Designing a minibinder for Dielma fastidiosa 5-formyltetrahydrofolate cyclo-ligase

The target is 5-formyltetrahydrofolate cyclo-ligase from Dielma fastidiosa.

Target sequence: MRNSLSSAFVSSASAWIVEKTKPLLAEVNALGIYVGVGNEVATIDLITWCLSEGKAVYCPRVHGNTMDFYPISCLNDLKRGTYGLLEPIGNQPCQPSVMACMVMPLVGFNEACQRIGQGKGYYDKYLKQCSCMKLGLAYECQKAEFTNEAHDIDVDMIITEQHIYPRVK

Starting binder sequence: DEDELEKLTIEELAKLLRELLRIKRENGGSSSPDENKYIKEVFRVLARKYLEEMERKESSEKQ

Predicted complex (target, then binder):
């Protein structure tokens, strides 16, 4: 799926996705957002925009079996870790309830806003602690047919370079 | 309550969400589970109406 995408496509599709996402975040003042790596939808421009708007931005860091979100004030608050991921450098994670919105990656999705993650369950575990709006960023080619188990966390909307898919209530 | 949110315009919902989030931020980001549920519902209705508006504009541009 993502592994066959050209860098030119990733760049242009990510720019389109970022522009579609900005209006949805207009009123949000505190959000969690992943830092895109590899062929994931790139988020650096979205993060930069959020910071320029005065939003409190929190980015993830994984420790063994858990994930926490840490504030950043600028892109220099992110450093490359052991696996090449840009990670926040702070030591004080935010309380999950602080975030009004979570912008998150996914490996696959369907039109019901069910998703397939990286298989480790970090977001499923973390999101049990928050009632935030959940936005999944993906490319259209990641749309697939599948059914999730009852305990998997769905997102509220999925934004691709071609469509926005709202979860039906 | 959700029926009342559906009657609001995009502008009214945006102002409501902004005010709710401003109050939450002034309280140190702290809010009750019920308050967070309400905030999310306002956000969800706003986001859906925004999507409908974007789709309407795209359809109009083809005519």
């Amino acid at each position: 799926m993502r592994n066959s995408l050209s860098s030119a496509f990733v760049s242009s599709a990510s720019a389109w996705i970022v522009e579609k996402t900005k209006p949805l975040l207009a009123e949000v003042n505190a959000l969690g957002i992943y830092v895109g790596v590899g062929n994931e939808v790139a988020t650096i421009d979205l993060i930069t925009w959020c910071l320029s708007e005065g939003k409190a931005v929190y980015c993830p860091r994984v420790h063994g079996n858990t994930m926490d979100f840490y504030p950043i004030s600028c892109l220099n608050d992110l450093k490359r870790g052991t696996y090449g991921l840009l990670e926040p450098i702070g030591n004080q994670p935010c309380q999950p309830s602080v975030m009004a919105c979570m912008v998150m990656p996914l490996v696959g999705f369907n039109e019901a806003c069910q998703r397939i993650g990286q298989g480790k369950g970090y977001y499923d575990k973390y999101l049990k602690q928050c009632s935030c709006m959940k936005l999944g960023l993906a490319y259209e080619c990641q749309k697939a047919e599948f059914t999730n188990e009852a305990h998997d966390i769905d997102v509220d909307m999925i934004i691709t370079e071609q469509h926005i898919y709202p979860r039906v209530k | 309550d959700e029926d009342e949110l559906e009657k609001l315009t995009i502008e009214e919902l945006a102002k409501l969400l902004r005010e709710l989030l401003r109050i939450k931020r002034e309280n140190g980001g702290s809010s009750s589970p019920d308050e967070n549920k309400y905030i999310k519902e306002v956000f969800r209705v706003l986001a859906r109406k925004y999507l409908e508006e974007m789709e309407r504009k795209e359809s109009s541009e083809k005519q």

All structures and changes in binding described here are computed predictions, not measurements.

What happens when two binder lysines are replaced together, by K24A in helix 2 and K40Y in helix 3? The pair is predicted to be severely damaging. In the starting binder, K24 hydrogen-bonds to the backbone of target S97 and rests against V98, while K40 forms a salt bridge with target D156. The variant cannot be placed reliably on the target, so neither mutation can be singled out. The starting binder remains the parent sequence, on which trials are built until one improves on it.

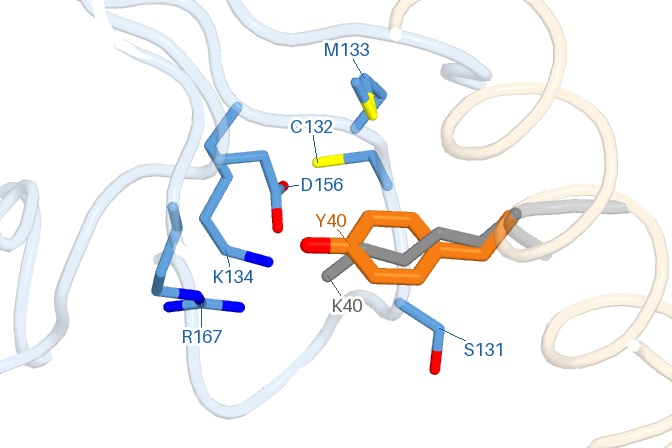
K40Y is shown with target S131, C132, M133, K134, D156 and R167, with the old side chain gray, the new one orange and target residues blue. In every panel, a dashed line is a polar contact in that particular model; the text follows the consensus of the predictions, so the two can differ.

How do L21Y and R25Q, a turn apart on helix 2, affect the complex? They are predicted to destabilize it greatly. L21 lies against target A100 and makes a backbone hydrogen bond to N29, which binder R25 also touches. The tyrosine meets target E27, V28 and A100, but neither new residue holds N29, and the binder shifts. The ring may be too bulky here, although the loss of the arginine could also contribute.

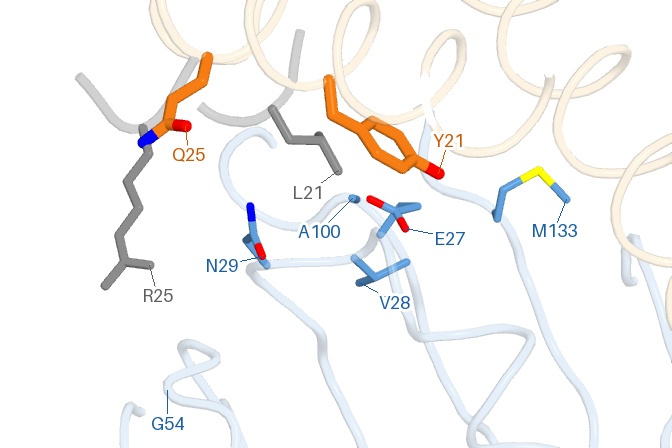
L21Y and R25Q are shown with target E27, V28, N29 and A100.

Can leucine stand in for phenylalanine in helix 3, as F43L? This variant is a far poorer predicted binder. F43 sits in a hydrophobic patch formed by target L24, V28, C101 and M133. Of these, the leucine keeps only L24, adding I164 as the binder adopts a different pose. Both side chains are nonpolar, so the patch probably needs the size and shape of the ring.

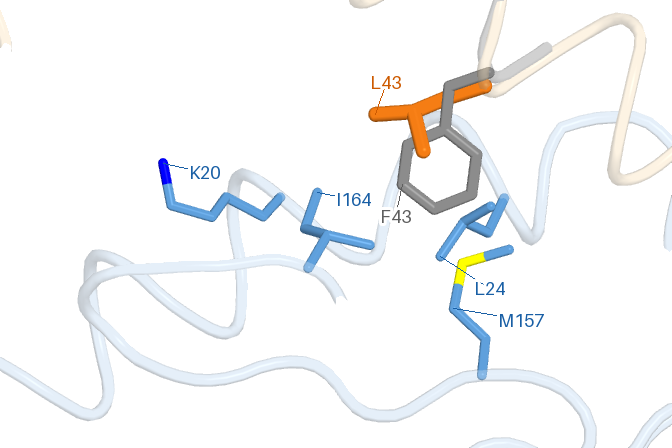
F43L is shown with target K20, L24, M157 and I164.

What comes of combining L21N with A47M? The predicted damage is large, and no trustworthy pose emerges. Asparagine puts a polar group where leucine covers target A100, and methionine needs much more room than the alanine that fits against target M157. Either could upset the interface, and this trial does not separate them.

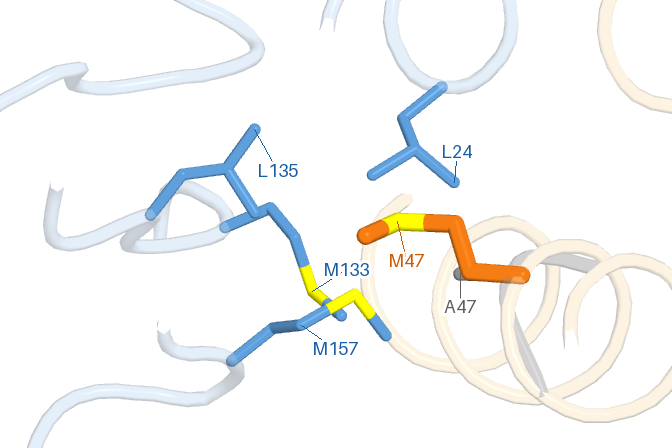
A47M is shown with target L24, M133, L135 and M157.

Does removing one methyl group from helix 2, with A14G, make a difference? The mutation is predicted to destabilize the complex. Alanine rests against target E27, which glycine only grazes. Elsewhere, binder N36 gains a hydrogen bond to target S131, while binder K24 loses contact with target V98. Alanine plausibly offers both a close fit and good support for the helix.

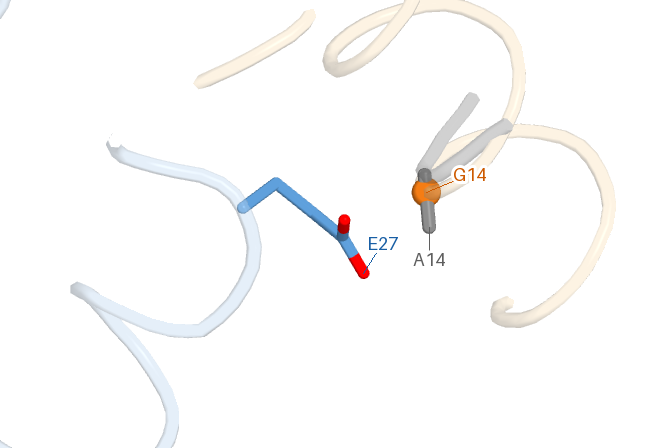
A14G is shown beside target E27.

What if G29W in the binder's loop is paired with N36S in helix 3? The result is a much poorer predicted binder. Tryptophan presses against target S97 and V98, which glycine hardly reaches, and position 36 stays at the fringe near target S131. However, the binder shifts and loses the hydrogen bonds from its L21 to target N29 and from its K24 to target S97. The new contacts seem to come at the expense of established ones.

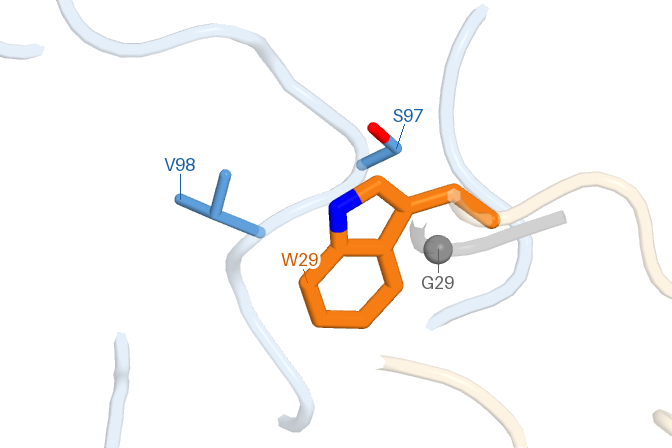
G29W is shown with target S97 and V98.

How does the binder fare with E2Y in helix 1 and A47N in helix 3? Together they are predicted to destabilize the complex severely. Position 2 has no lasting target contact in either form. Position 47 leaves target M157 and hydrogen-bonds to H163 and the backbone of I164, with the binder in a different pose. A polar group at a nonpolar contact makes A47N the likelier cause, though it is not tested alone.

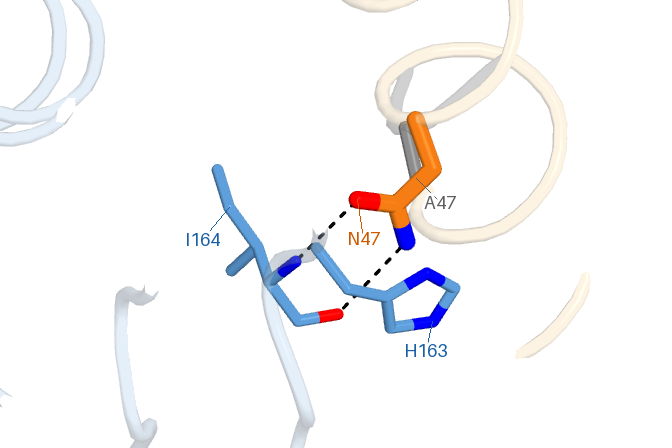
A47N is shown with target H163 and I164.

Does an aromatic ring suit position 24, as in K24F? It is predicted to be highly damaging. Phenylalanine cannot replace the lysine's hydrogen bond to the backbone of target S97, and it settles on M99 and A100 instead of V98. Binder L21 in turn loses target A100 and its bond to N29, suggesting that the ring crowds its neighbor out of place.

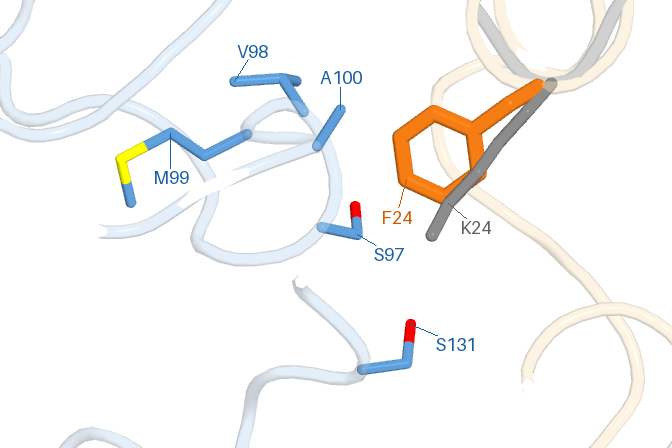
K24F is shown with target S97, V98, M99, A100 and S131.

What does shortening a helix 3 leucine with L51V do? It is predicted to stabilize the complex. Leucine touches target I164 and P166, whereas valine keeps I164 and exchanges P166 for M157, the residue that binder A47 also meets. The compact, branched side chain appears to fit this hydrophobic surface better. L51V becomes part of the parent sequence.

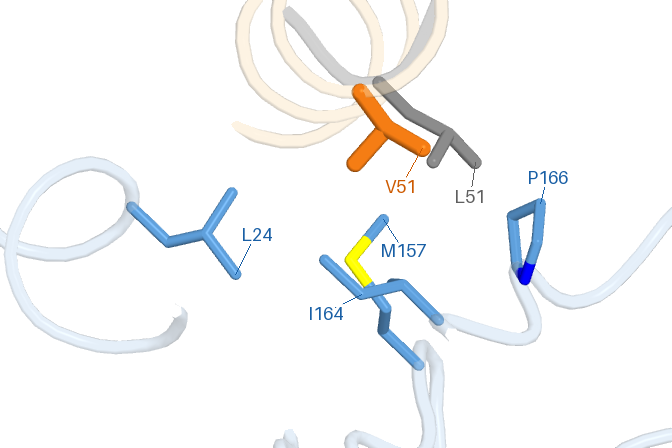
L51V is shown with target L24, M157, I164 and P166.

What follows when Y50R puts a positive charge next door? The mutation is predicted to be tolerated, with little net change. Tyrosine lies against target P23, while arginine hydrogen-bonds to that residue's backbone and forms a salt bridge with E27. Binder M54 also comes into contact with target P23. The gains may simply balance the loss of the ring, and the parent sequence keeps Y50.

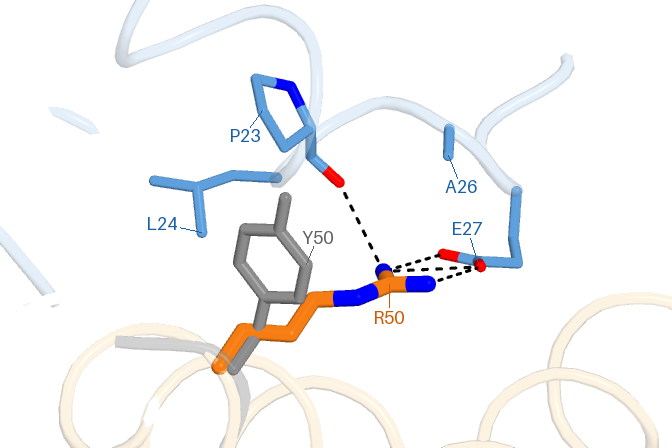
Y50R is shown with target P23, L24, A26 and E27.

How does F43L behave in this parent sequence, together with S60P near the end of helix 3? The variant is a far poorer predicted binder, with no dependable pose. Proline can disrupt a helix, but S60 has no regular contact with the target. Since F43L alone is already predicted to be very damaging, removing the ring from the hydrophobic patch is probably explanation enough.

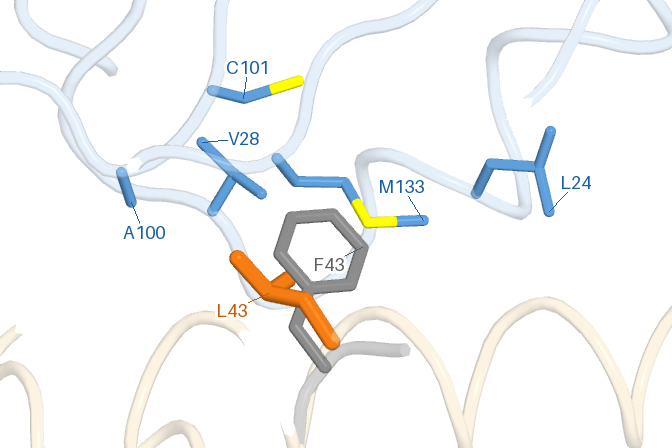
F43L is shown with target L24, V28, A100, C101 and M133.

What is the effect of N36K, at the edge of the interface? It is predicted to destabilize the complex greatly. Asparagine only brushes target S97 and S131, yet with lysine the binder finds no convincing placement. Those faint contacts do not explain so large an effect.

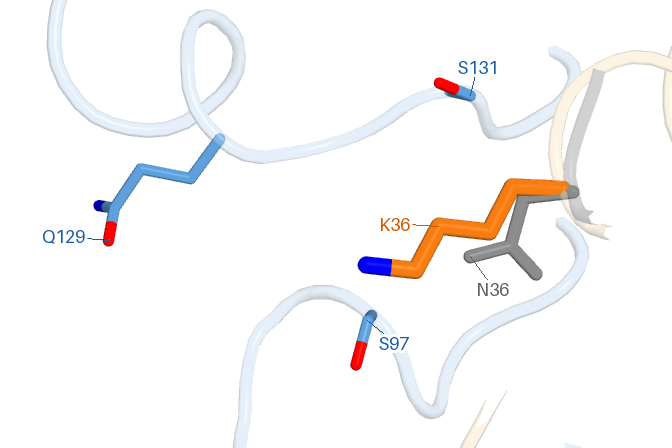
N36K is shown with target S97, Q129 and S131.

Where do L21I in helix 2 and R44A in helix 3 lead? They give a poorer predicted binder. Alanine retains the contact that R44 now has with target M133 and removes a positive charge near target K169. Isoleucine touches target N29 but loses the backbone hydrogen bond to it and the contact with A100, while binder R25 lets go of target N29 and G54. The losses cluster around position 21, hinting that leucine's shape matters, although R44A may share responsibility.

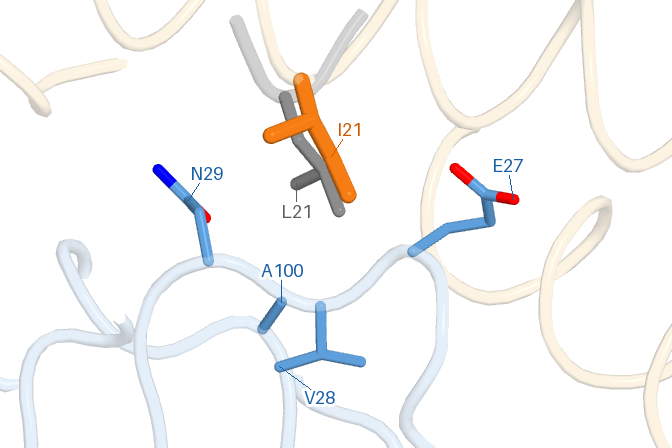
L21I is shown with target E27, V28, N29 and A100.

What happens when A14R places a positive charge opposite target E27? The mutation is predicted to be damaging. The salt bridge does form, but the binder shifts. Its L21 loses target A100 and the bond to N29, and its K24 hydrogen-bonds to target S131 instead of S97. As with glycine, departing from alanine here seems to disturb the fit farther along helix 2.

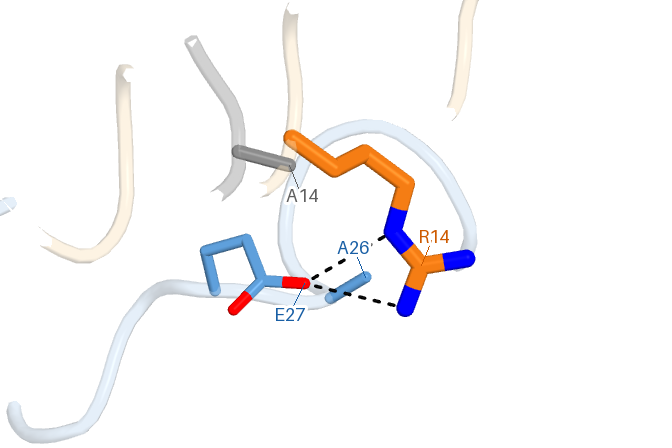
A14R is shown with target A26 and E27.

Does it matter if E58L removes a charge late in helix 3? Predicted binding stays about the same. The glutamate forms a salt bridge with target K20, and leucine makes no persistent contact in its place. Peripheral salt bridges often contribute little because water competes for both charges, which may apply here. The parent sequence retains E58.

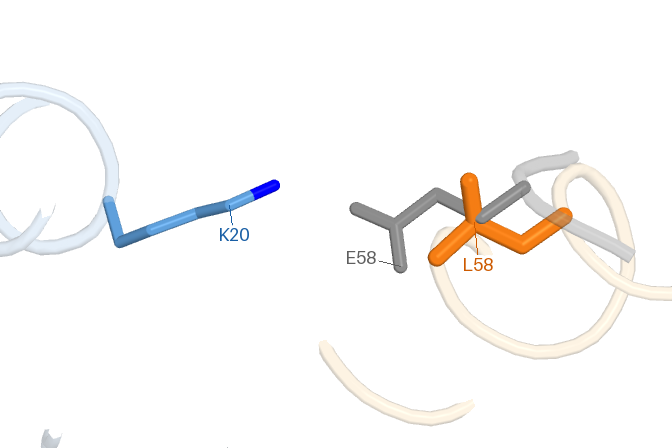
E58L is shown with target K20.

What do S31A in the loop and K40Y in helix 3 do together? They are predicted to be advantageous, and both enter the parent sequence. Position 31 has no stable target contact before or after. K40 pairs with target D156 but sits near the positive charges of K134 and R167. Tyrosine keeps the contacts with target S131, C132 and M133, lies against D156, and hydrogen-bonds to D156 and R167. Better packing and less repulsion are plausible reasons, though S31A may contribute. The result also casts suspicion on K24A in the first trial, albeit in a different background.

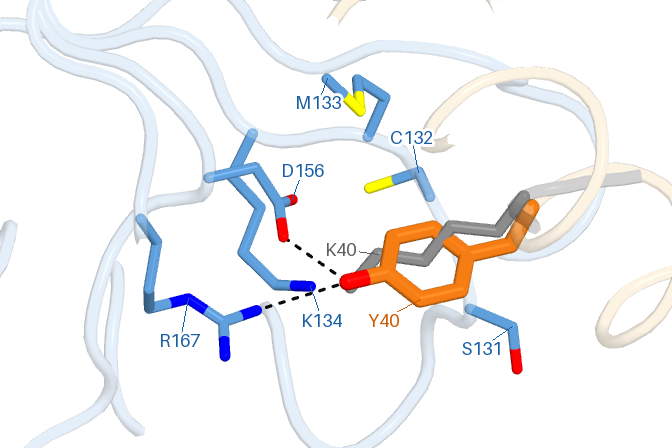
K40Y is shown with target S131, C132, M133, K134, D156 and R167.

How do A14Y and L17N, both facing target E27, turn out? The pair is predicted to destabilize the complex. Tyrosine touches and hydrogen-bonds to E27, but asparagine gives up most of leucine's contact with it. Binder L21 also loses target A100, even as binder R44 gains a salt bridge with target D156. Extra bulk at 14, lost packing at 17 or both could be responsible.

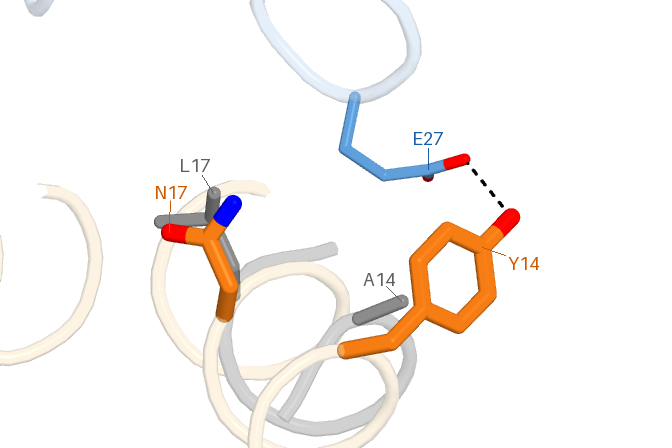
A14Y and L17N are shown with target E27.

What if R25G strips a side chain from helix 2 altogether? This is predicted to be tolerated, with no clear gain or loss. In the parent sequence, R25 leans on target N29 and hydrogen-bonds to the backbones of N29 and G54. Glycine keeps none of these contacts, so they apparently add little, which points toward L21Y as the main problem in the second trial. R25G is not carried forward.

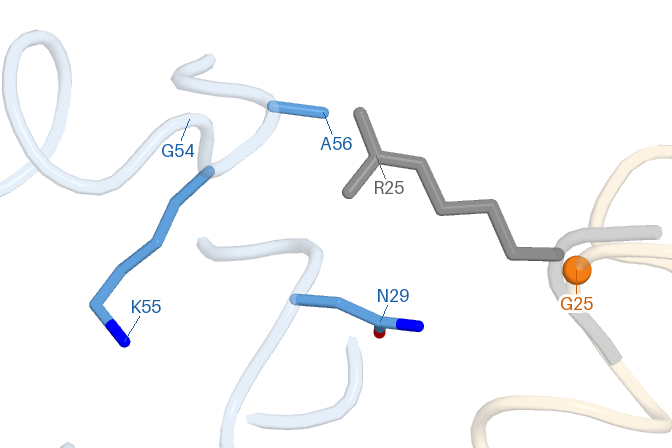
R25G is shown with target N29, G54, K55 and A56.

How much changes when Y40F removes the tyrosine's hydroxyl group? The variant is about as good a predicted binder as the parent sequence. Phenylalanine loses the hydrogen bonds to target D156 and R167 but still covers S131, C132, M133 and D156. An uncharged ring therefore seems to matter more here than those bonds. The parent sequence keeps Y40.

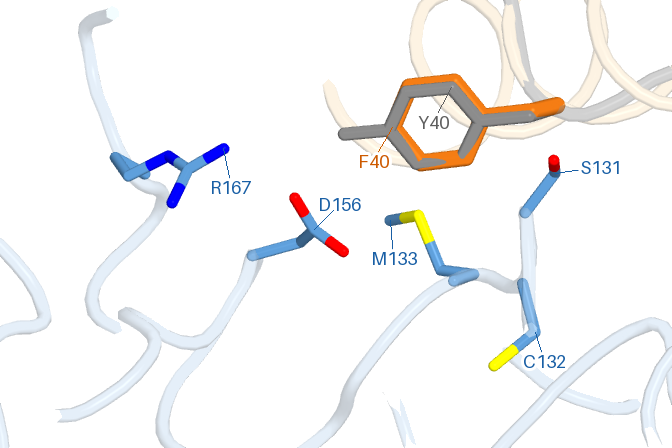
Y40F is shown with target S131, C132, M133, D156 and R167.

The best design overall carries S31A, K40Y and L51V. It is a far better predicted binder than the starting sequence, and its interface is modelled with confidence.

Final binder sequence: DEDELEKLTIEELAKLLRELLRIKRENGGSASPDENKYIYEVFRVLARKYVEEMERKESSEKQ

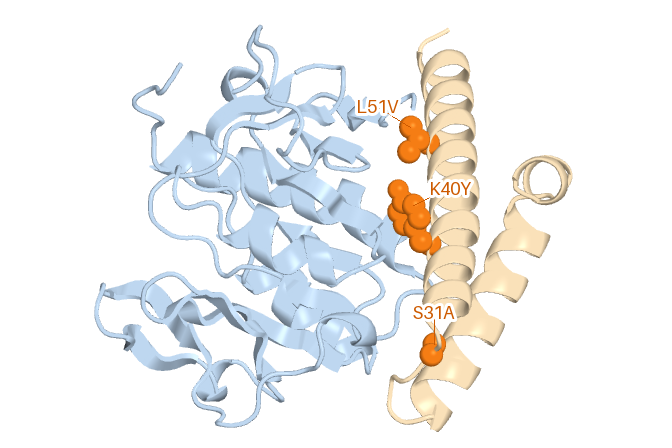
The whole final complex is shown with the target pale blue, the binder pale orange and the side chains of S31A, K40Y and L51V as orange spheres.

Against this target, the predictions favor a binder whose helix 3 presents hydrophobic side chains of well-matched sizes. Position 43 calls for phenylalanine against target V28, C101 and M133. Position 40 suits an uncharged aromatic ring, either tyrosine or phenylalanine, over target S131 to M133 and D156. Compact residues suit the surface around target M157 and I164, with valine at binder position 51 and, on evidence from paired mutations only, alanine at 47.

On helix 2, the predictions favor alanine at 14 beside target E27, which binder L17 and R18 also contact. They favor leucine at 21, resting on target A100 with its backbone bonded to N29, and lysine at 24, reaching the backbone of target S97. Many of the poorer predicted binders lose contacts at 21 or 24, even when the mutation lies elsewhere. Binder positions 25, 50 and 58 each tolerate a very different side chain.

The changes to avoid are shrinking F43, placing a ring at 24, replacing A14 with glycine or arginine, and putting lysine at 36. Paired mutations also argue for caution in replacing L21 or adding bulk at loop position 29. A new hydrogen bond or salt bridge is no assurance of better predicted binding, and the favored designs refine the packing while keeping both helices seated as they are.